Side-chain replacements in an antibody Fv against the exodeoxyribonuclease 7 small subunit

A leucine within reach of both antibody chains is the most distinctive residue of this site on the exodeoxyribonuclease 7 small subunit from Desulfovibrionaceae. It lies just beyond a short loop that joins two helical stretches carrying both charged and nonpolar side chains. All structures and effects described here come from computation, and none has been measured experimentally.

Target sequence: MSAKKPTFEKNIDRLRAIVEQLESGELPLDLGVSLYKEGQTLAASCRTQLEEARLVVSQATPEGLKPFDHAAGEEN

Starting Fv: VH: EVQLVESGGGLVQPGRSLRLSCAASGFTVSDSSMHWVRQVPGKGLEWVSGIRRNNGRTGYVKSVKGRFTISRDNAKNSLYLQMNSLRAEDTALYYCVKISPFSSDPGNPDSWGQGTLVTVSS VL: DIQMTQSPSTLSASVGDRVTITCRASQSVYNLLAWYQQKPGKAPKFLIYKASSLYRGTPSRFSGSGDGTEFSLTISSLQPDDFATYYCLELFTFPFTFGQGTKVEIK

Folding the sequences together gives this model.
């Protein structure tokens, strides 16, 4: 079985848990670094999923495709 | 010596409230992550609620969220669980628990209280 | 929320046997997993923290292993005092989740 991509809801919930642990101030350094790295990967995934959803909505509007504004797709 | 003593359990009708108390000695309650764990007799353990030591962030199991409130009183060195809108499903032995997931201080071990029984029945 | 799956539910064994109990988490909890022992009528007792570190007073016949999502508790030579129910608990994120428990019974 293959869960090829976790849902946005799963990713955001995992990110929330990681942020709460990091904010606790209770972590050993090596665990804190590992959580920070996973958190960064999750944040990037969540941004991608949101941009994909925004593009789908933009393509389905009655006006058709709109030109992307300068901030559409969030420059890295 | 670390000790945790629960009190405040009893028999109550559904929809009523109880407040459980946990008196701590041998350590300062705000220096540890503190939790309530319950157990229906003959059944497994269920984590109910916790409060983190550093930032005081709280959490709850889904079945009690919005009905139960965990708190601590540093002046009395005590942990509380306010249980509102009680249901038959809340019937259990409630333990106060000190948990330190990252370290074991030989002079301040993790500990469980004896439990206080809550029975919710008509 | 994290689901913990503990197996077996019941284990029949004799004194001297090597027994292994497993827990699986639905997502990584890193090494933030504890093991507890509970005898009837008593509060649970800590055995292992951080997946593999023995708590003070835990007999050396107990060992824990794993990280991430797969964990085990092993008793290398079962003693009469070890007939009890064992639980894992993930300590990664609120709400914390116990495994369902494994009752170790005398055969």
């Amino acid at each position: 079985m293959s869960a090829k991509k976790p849902t946005f809801e799963k990713n955001i919930d995992r990110l929330r848990a990681i942020v709460e642990q990091l904010e606790s101030g209770e972590l050993p350094l090596d665990l804190g670094v590992s959580l920070y790295k996973e958190g960064q990967t999750l944040a990037a995934s969540c941004r991608t999923q949101l941009e994909e959803a925004r593009l789908v909505v933009s393509q389905a509007t009655p006006e058709g495709l709109k030109p992307f504004d300068h901030a559409a797709g969030e420059e890295n | 010596e670390v000790q945790l003593v629960e009190s405040g359990g009893g028999l109550v009708q559904p929809g009523r409230s109880l407040r459980l108390s946990c008196a701590a000695s041998g350590f300062t309650v705000s220096d540890s992550s503190m939790h309530w764990v319950r157990q229906v007799p003959g059944k497994g353990l269920e984590w109910v609620s916790g409060i983190r030591r550093n930032n005081g962030r709280t959490g709850y199991v889904k079945s009690v969220k919005g009905r139960f409130t965990i708190s601590r009183d540093n002046a009395k060195n005590s942990l509380y669980l306010q249980m509102n809108s009680l249901r038959a499903e809340d019937t259990a032995l409630y333990y106060c628990v000190k948990i330190s997931p990252f370290s074991s201080d030989p002079g301040n071990p993790d500990s469980w209280g004896q439990g206080t029984l809550v029975t919710v029945s008509s | 929320d994290i689901q913990m799956t503990q197996s077996p539910s019941t284990l029949s064994a004799s004194v001297g046997d090597r027994v292994t109990i497993t827990c699986r988490a639905s997502q990584s909890v890193y090494n933030l997993l504890a093991w507890y022992q509970q005898k009837p009528g008593k509060a649970p007792k800590f055995l292992i923290y951080k997946a593999s570190s023995l708590y003070r007073g835990t007999p050396s016949r107990f060992s824990g292993s794993g990280d991430g999502t797969e964990f085990s508790l092993t008793i290398s030579s079962l003693q009469p005092d070890d007939f009890a129910t064992y639980y894992c608990l993930e300590l990664f994120t609120f709400p914390f989740t116990f495994g369902q428990g494994t009752k170790v019974e005398i055969k």

Residues are numbered sequentially along each chain, without an antibody numbering scheme. In the starting model, that leucine, target L31, meets heavy-chain F102 and light-chain Y30 and L32. The heavy chain covers the target loop and the helix end before it, while the light chain reaches target R14, A17, Q21, L35 and E38. Each mutant is compared with the parent sequence, meaning the best design up to that point.

Heavy-chain P106Y + light-chain F96Y is predicted to be harmless, with no gain, and the parent sequence stays. These positions, in CDR-H3 and CDR-L3, make no steady contact with the target before or after replacement, so the new tyrosine hydroxyls appear to find no partner there.

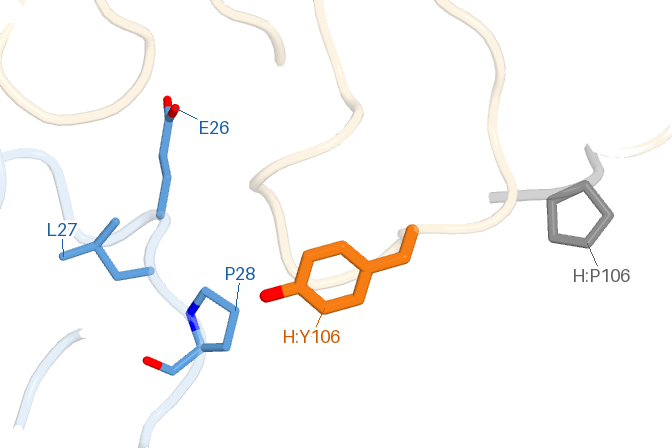
Heavy-chain P106Y near target E26, L27 and P28, with the old binder laid onto the new pose; in close-ups the old side chain is gray, the new one orange and the target blue. Throughout, dashed lines are the polar contacts of just the one model drawn; some don't hold up in repeat predictions, and the text doesn't count them.

Heavy-chain F102I + light-chain F92T ranks far lower and is discarded. In the parent sequence, heavy-chain F102 lies against target E26, L27, P28 and L31, while light-chain F92 rests on target R14 and L35 and hydrogen-bonds through its backbone to Q21. The mutant cannot be placed reliably on the target. Smaller, branched side chains may fail to cover the surface that the rings occupy, but the two effects cannot be separated.

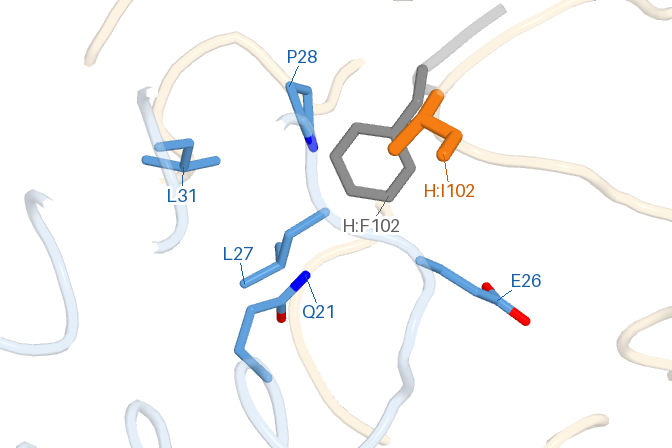
Heavy-chain F102I with target Q21, E26, L27, P28 and L31.

With heavy-chain N54K + light-chain F94S, predicted affinity rises, and this mutant becomes the parent sequence. In CDR-H2, heavy-chain N54 gives up a hydrogen bond to the backbone of target S24, and the lysine only grazes S24 and G25. In CDR-L3, light-chain F94 has no steady target contact, and the serine just brushes target E20. These slight contacts do not explain the gain, and this mutant alone cannot assign it to either replacement.

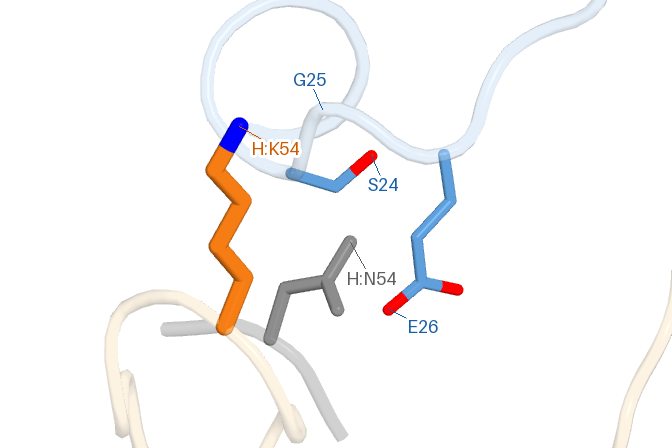
Heavy-chain N54K beside target S24, G25 and E26.

Light-chain Y30I + F92M is predicted to be very harmful and is not retained. Isoleucine keeps the packing of the CDR-L1 tyrosine against target L31 and L35 but cannot form its hydrogen bond to E38. Methionine preserves the backbone bond to target Q21, yet its side chain leaves R14 and L35 for A17 and I18. Elsewhere, heavy-chain R52 takes over a salt bridge to target E20 from heavy-chain R57, and light-chain L32 shifts from target L31 to Q21. Losing both rings seems to rearrange the wider interface.

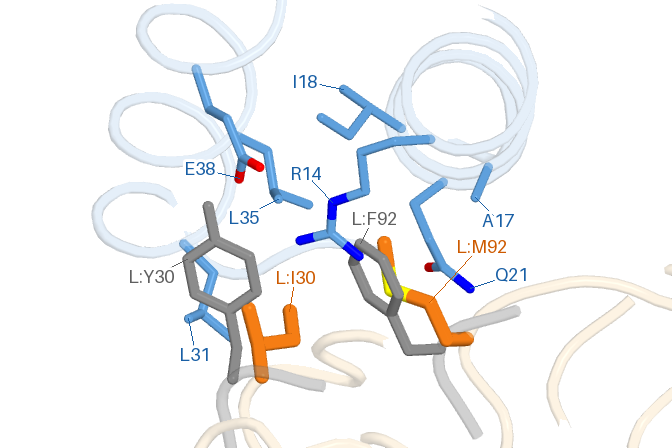
Light-chain Y30I + F92M with target R14, A17, I18, Q21, L31, L35 and E38.

Heavy-chain R53Y ranks lower, so the arginine stays. In the parent sequence, this CDR-H2 residue both packs against target E26 and forms a salt bridge with it. Tyrosine keeps only the packing, which suggests that a positive side chain suits this acidic loop residue better than a neutral ring.

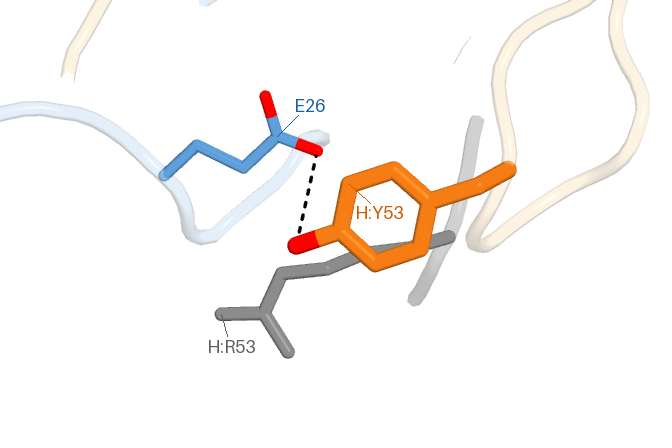
Heavy-chain R53Y next to target E26.

Heavy-chain R53K + K54N leaves predicted affinity about level, and the parent sequence is kept. Heavy-chain K53 lies against target E26 without the salt bridge, while heavy-chain N54 regains the hydrogen bond to the backbone of target S24. The salt bridge itself is therefore not essential in this combination. The retained positive charge may be enough, or the restored bond may offset a loss.

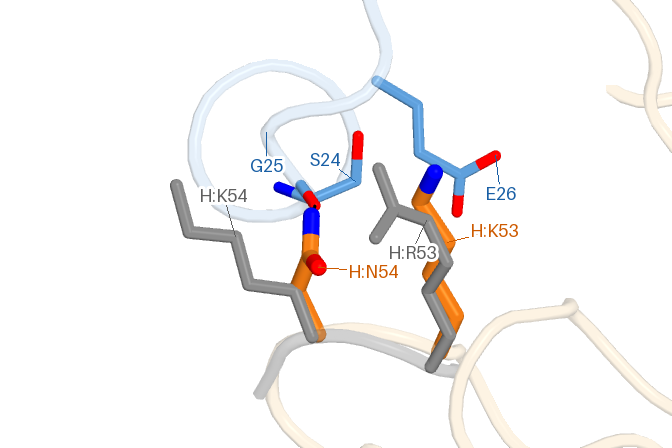
Heavy-chain R53K + K54N with target S24, G25 and E26.

For heavy-chain K54H + light-chain F96A, predicted affinity falls, and neither replacement is kept. Histidine packs against target E23 and S24, a closer contact than the lysine makes, while light-chain position 96 still has no steady target contact. Light-chain T93 loses its packing on target A17, although heavy-chain R52 gains a salt bridge to E20 and light-chain F92 reaches I18. Removing the ring at light-chain position 96 could deprive CDR-L3 of internal support, but the histidine could equally be responsible.

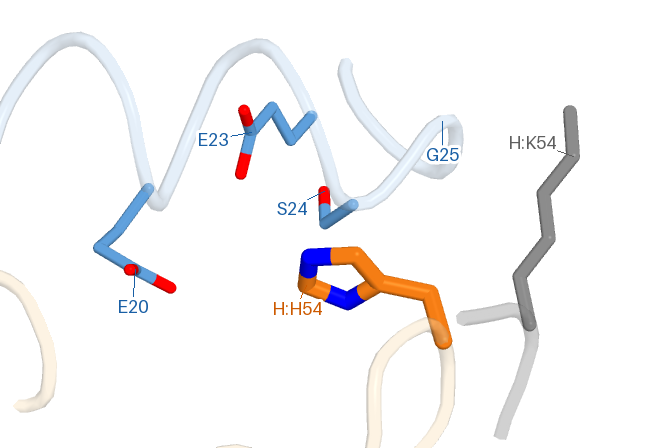
Heavy-chain K54H near target E20, E23, S24 and G25.

Light-chain Y30D + F92M ranks much lower and is set aside. Aspartate forms a salt bridge with target R14, but the tyrosine's contacts with L31, L35 and E38 disappear, as does the hydrogen bond from light-chain Q27 to R14. Methionine again leaves target R14 for A17 and I18, this time keeping L35 as well as Q21. The new charge pair apparently cannot make up for the loss of the two aromatic side chains.

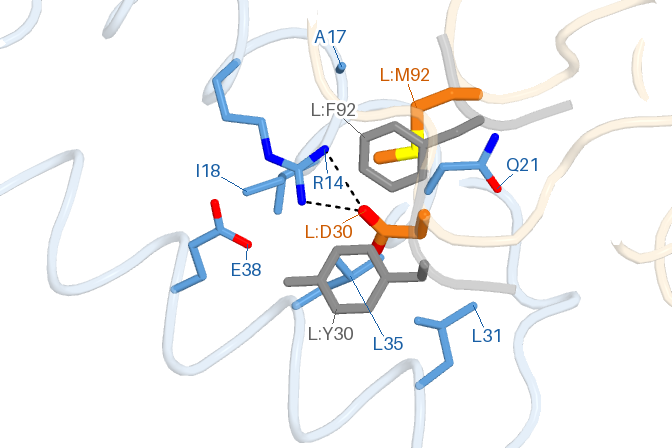
Light-chain Y30D + F92M with target R14, A17, I18, Q21, L31, L35 and E38.

Heavy-chain K54N on its own is predicted to be harmless, and the lysine remains in the parent sequence. Asparagine packs against target S24 and restores the bond to its backbone, to no net benefit. Because this mutant differs from the starting Fv only by light-chain F94S, it points to that serine as the source of the earlier gain.

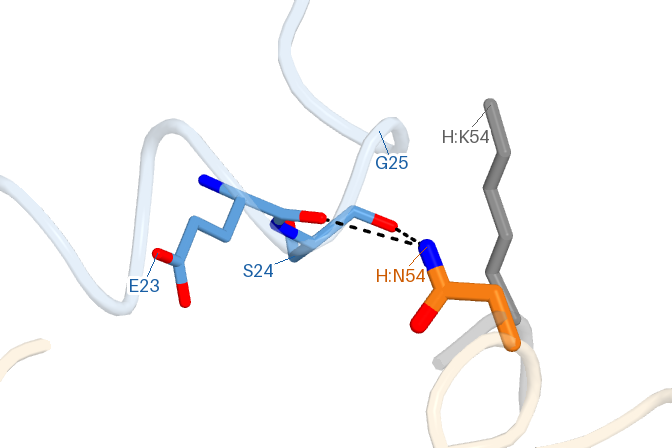
Heavy-chain K54N beside target E23, S24 and G25.

Light-chain T93S is predicted to be helpful and is carried forward in the parent sequence. Threonine packs against target A17, whereas serine hydrogen-bonds to R16. The backbone of light-chain D1, a framework residue, also gains a hydrogen bond to target D13, although this brings two negative charges close together. Dropping the methyl group while keeping the hydroxyl may let CDR-L3 settle more favorably against the polar part of this helix.

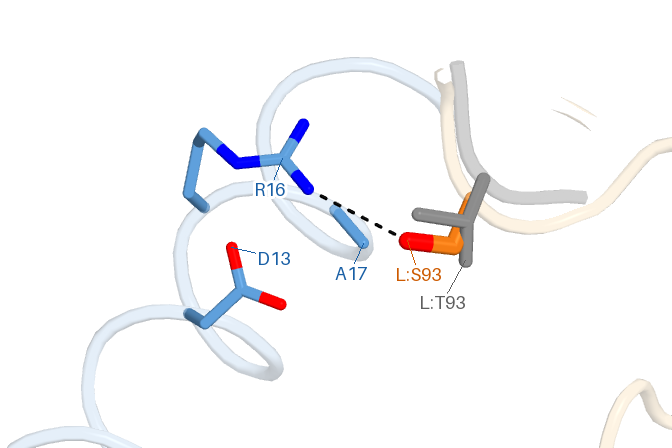
Light-chain T93S with target D13, R16 and A17.

Heavy-chain F102H ranks about the same, so phenylalanine is retained. Histidine still lies against target E26, L27 and P28, losing L31 but adding a hydrogen bond to Q21. Light-chain F92 also picks up target A17. A flat polar ring appears able to cover the loop, with the new contacts perhaps balancing the lost nonpolar one.

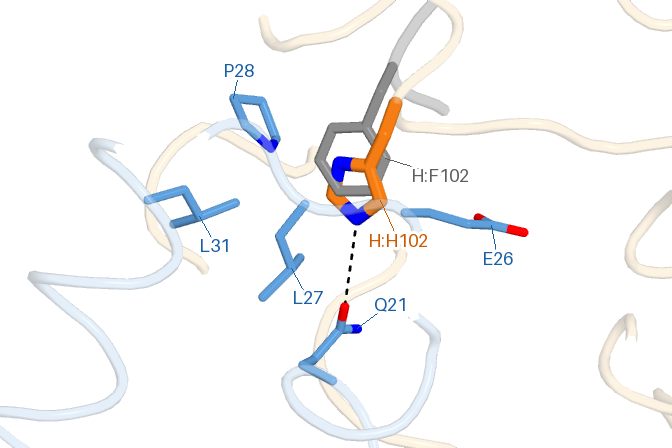
Heavy-chain F102H with target Q21, E26, L27, P28 and L31.

Predicted affinity is essentially unchanged by heavy-chain S104A, which is not adopted. Neither side chain at this CDR-H3 position contacts the target steadily, so the hydroxyl seems dispensable.

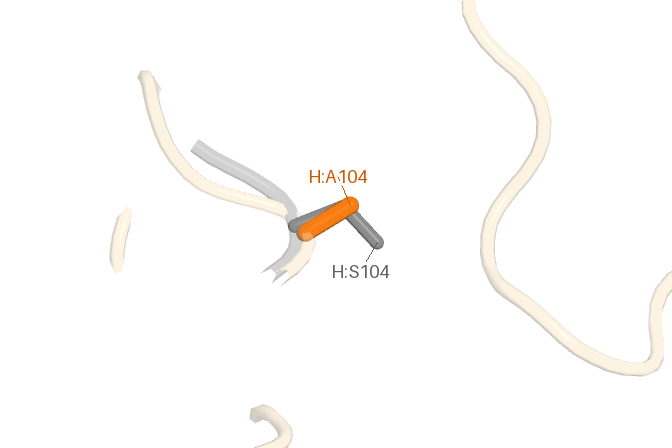
Heavy-chain S104A, with no target residue close enough to be drawn.

Heavy-chain S103N + light-chain L91Q is predicted to be harmless and leaves the parent sequence in place. Heavy-chain position 103 makes no steady target contact in either form. Light-chain position 91 hydrogen-bonds to target Q21 through its backbone, which glutamine supplies just as leucine does, probably explaining why the change in polarity is tolerated.

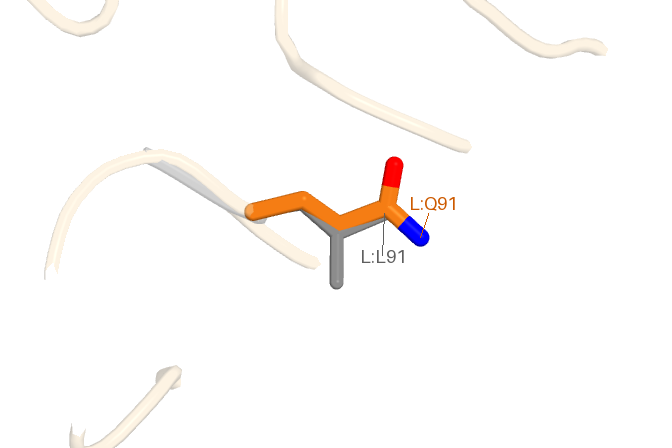
Light-chain L91Q, with no target residue near enough to be shown.

Heavy-chain F102H + S103N ranks level with the parent sequence and does not displace it. Histidine again bonds to target Q21, but now packs only on E26 and L27, without P28 or L31. The asparagine merely skims target E26, and heavy-chain R52 gains a salt bridge to E20. As with histidine alone, polar contacts seem to substitute for some packing without improving on it.

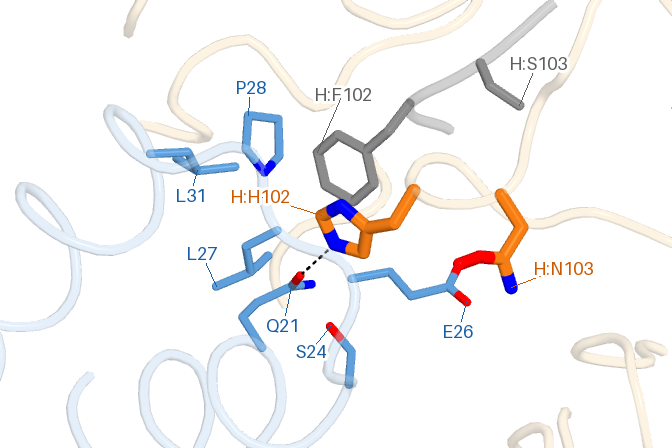
Heavy-chain F102H + S103N with target Q21, S24, E26, L27, P28 and L31.

Light-chain Y30V lowers predicted affinity and is dropped. Valine still touches target L31, but loses the packing on L35 and the hydrogen bond to E38. This single replacement shows that the tyrosine matters in its own right, probably because its ring spans the leucines while its hydroxyl reaches the glutamate.

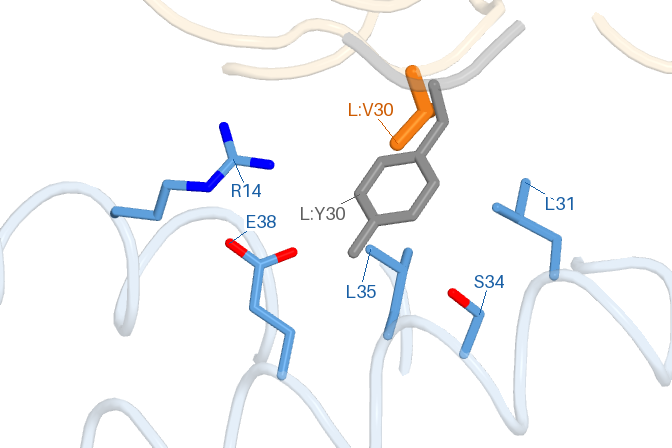
Light-chain Y30V with target R14, L31, S34, L35 and E38.

The reversion light-chain S94F is predicted to be harmful, and serine stays. In the current parent sequence, the backbone of light-chain S94 hydrogen-bonds to target R16. Phenylalanine makes no steady target contact, and the bond from neighboring light-chain S93 to R16 is lost too. A bulky ring here may keep the loop from approaching the arginine, in agreement with the earlier evidence for light-chain F94S.

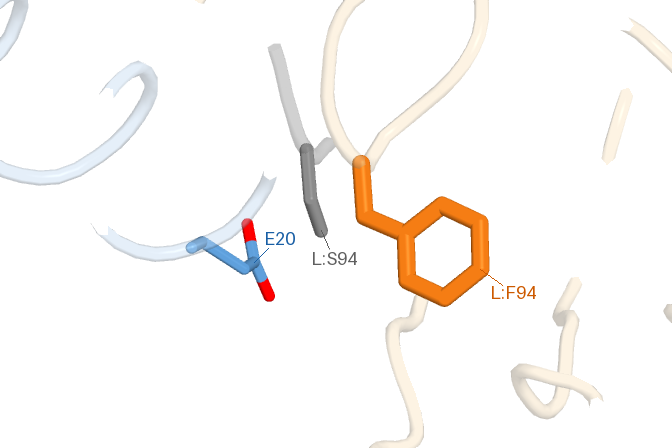
Light-chain S94F near target E20.

Heavy-chain S103N + light-chain F96Y ranks no higher or lower to any clear degree and is not taken up. The asparagine has no steady target contact, and the tyrosine comes only marginally into contact with target Q21, where phenylalanine has none. Both replacements seem too peripheral to matter.

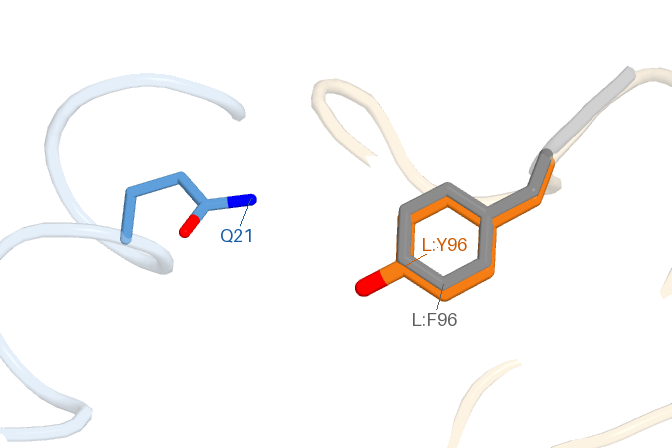
Light-chain F96Y near target Q21.

With light-chain Y30Q + S93Q, predicted affinity falls sharply, and the parent sequence stands. Light-chain Q30 packs against target L31 and L35 but, although polar, does not bond to E38. Light-chain Q93 trades the hydrogen bond to target R16 for one to D13 and packs on A17. The backbone bonds from light-chain S94 to target R16 and from light-chain D1 to target D13 also vanish. Both regions are disturbed, so the share of each replacement is uncertain.

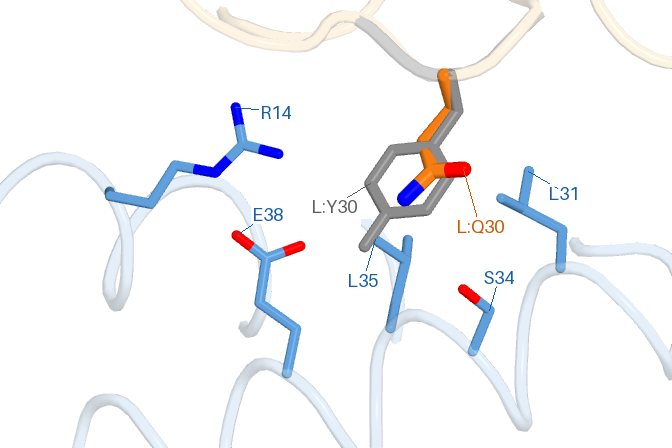
Light-chain Y30Q with target R14, L31, S34, L35 and E38.

The best design overall carries heavy-chain N54K and light-chain T93S + F94S. It ranks higher than the starting Fv, and its predicted interface is of moderate confidence.

Final Fv: VH: EVQLVESGGGLVQPGRSLRLSCAASGFTVSDSSMHWVRQVPGKGLEWVSGIRRKNGRTGYVKSVKGRFTISRDNAKNSLYLQMNSLRAEDTALYYCVKISPFSSDPGNPDSWGQGTLVTVSS VL: DIQMTQSPSTLSASVGDRVTITCRASQSVYNLLAWYQQKPGKAPKFLIYKASSLYRGTPSRFSGSGDGTEFSLTISSLQPDDFATYYCLELFSSPFTFGQGTKVEIK

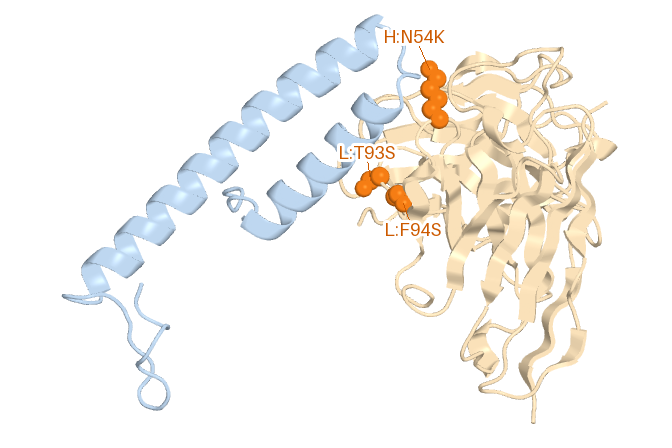
The final complex, with the target pale blue, the binder pale orange and the side chains that differ from the start as orange spheres.

The predictions favor a binder that lays rings over this target's nonpolar surface and brings small polar residues to its first helical stretch. Light-chain position 30 is best served by tyrosine, covering target L31 and L35 and bonding to E38. Heavy-chain position 102 accepts phenylalanine or histidine against the target loop. Phenylalanine is favored at light-chain position 92, against target R14, I18, Q21 and L35, although it is only ever replaced alongside another residue. Serines at light-chain positions 93 and 94 suit target R16, and a positive residue at heavy-chain position 53 suits target E26. Heavy-chain R57 against target E20 and E23, and light-chain Q27 and S28 bonding to target R14, complete the main contacts but are untested.

Heavy-chain position 54 takes lysine or asparagine equally, and the replacements tried at heavy-chain 103, 104 and 106 and light-chain 91 offer no predicted gain. The predictions argue against trading the contacting rings for non-aromatic side chains, placing a neutral ring at heavy-chain position 53, or putting bulk at light-chain position 94.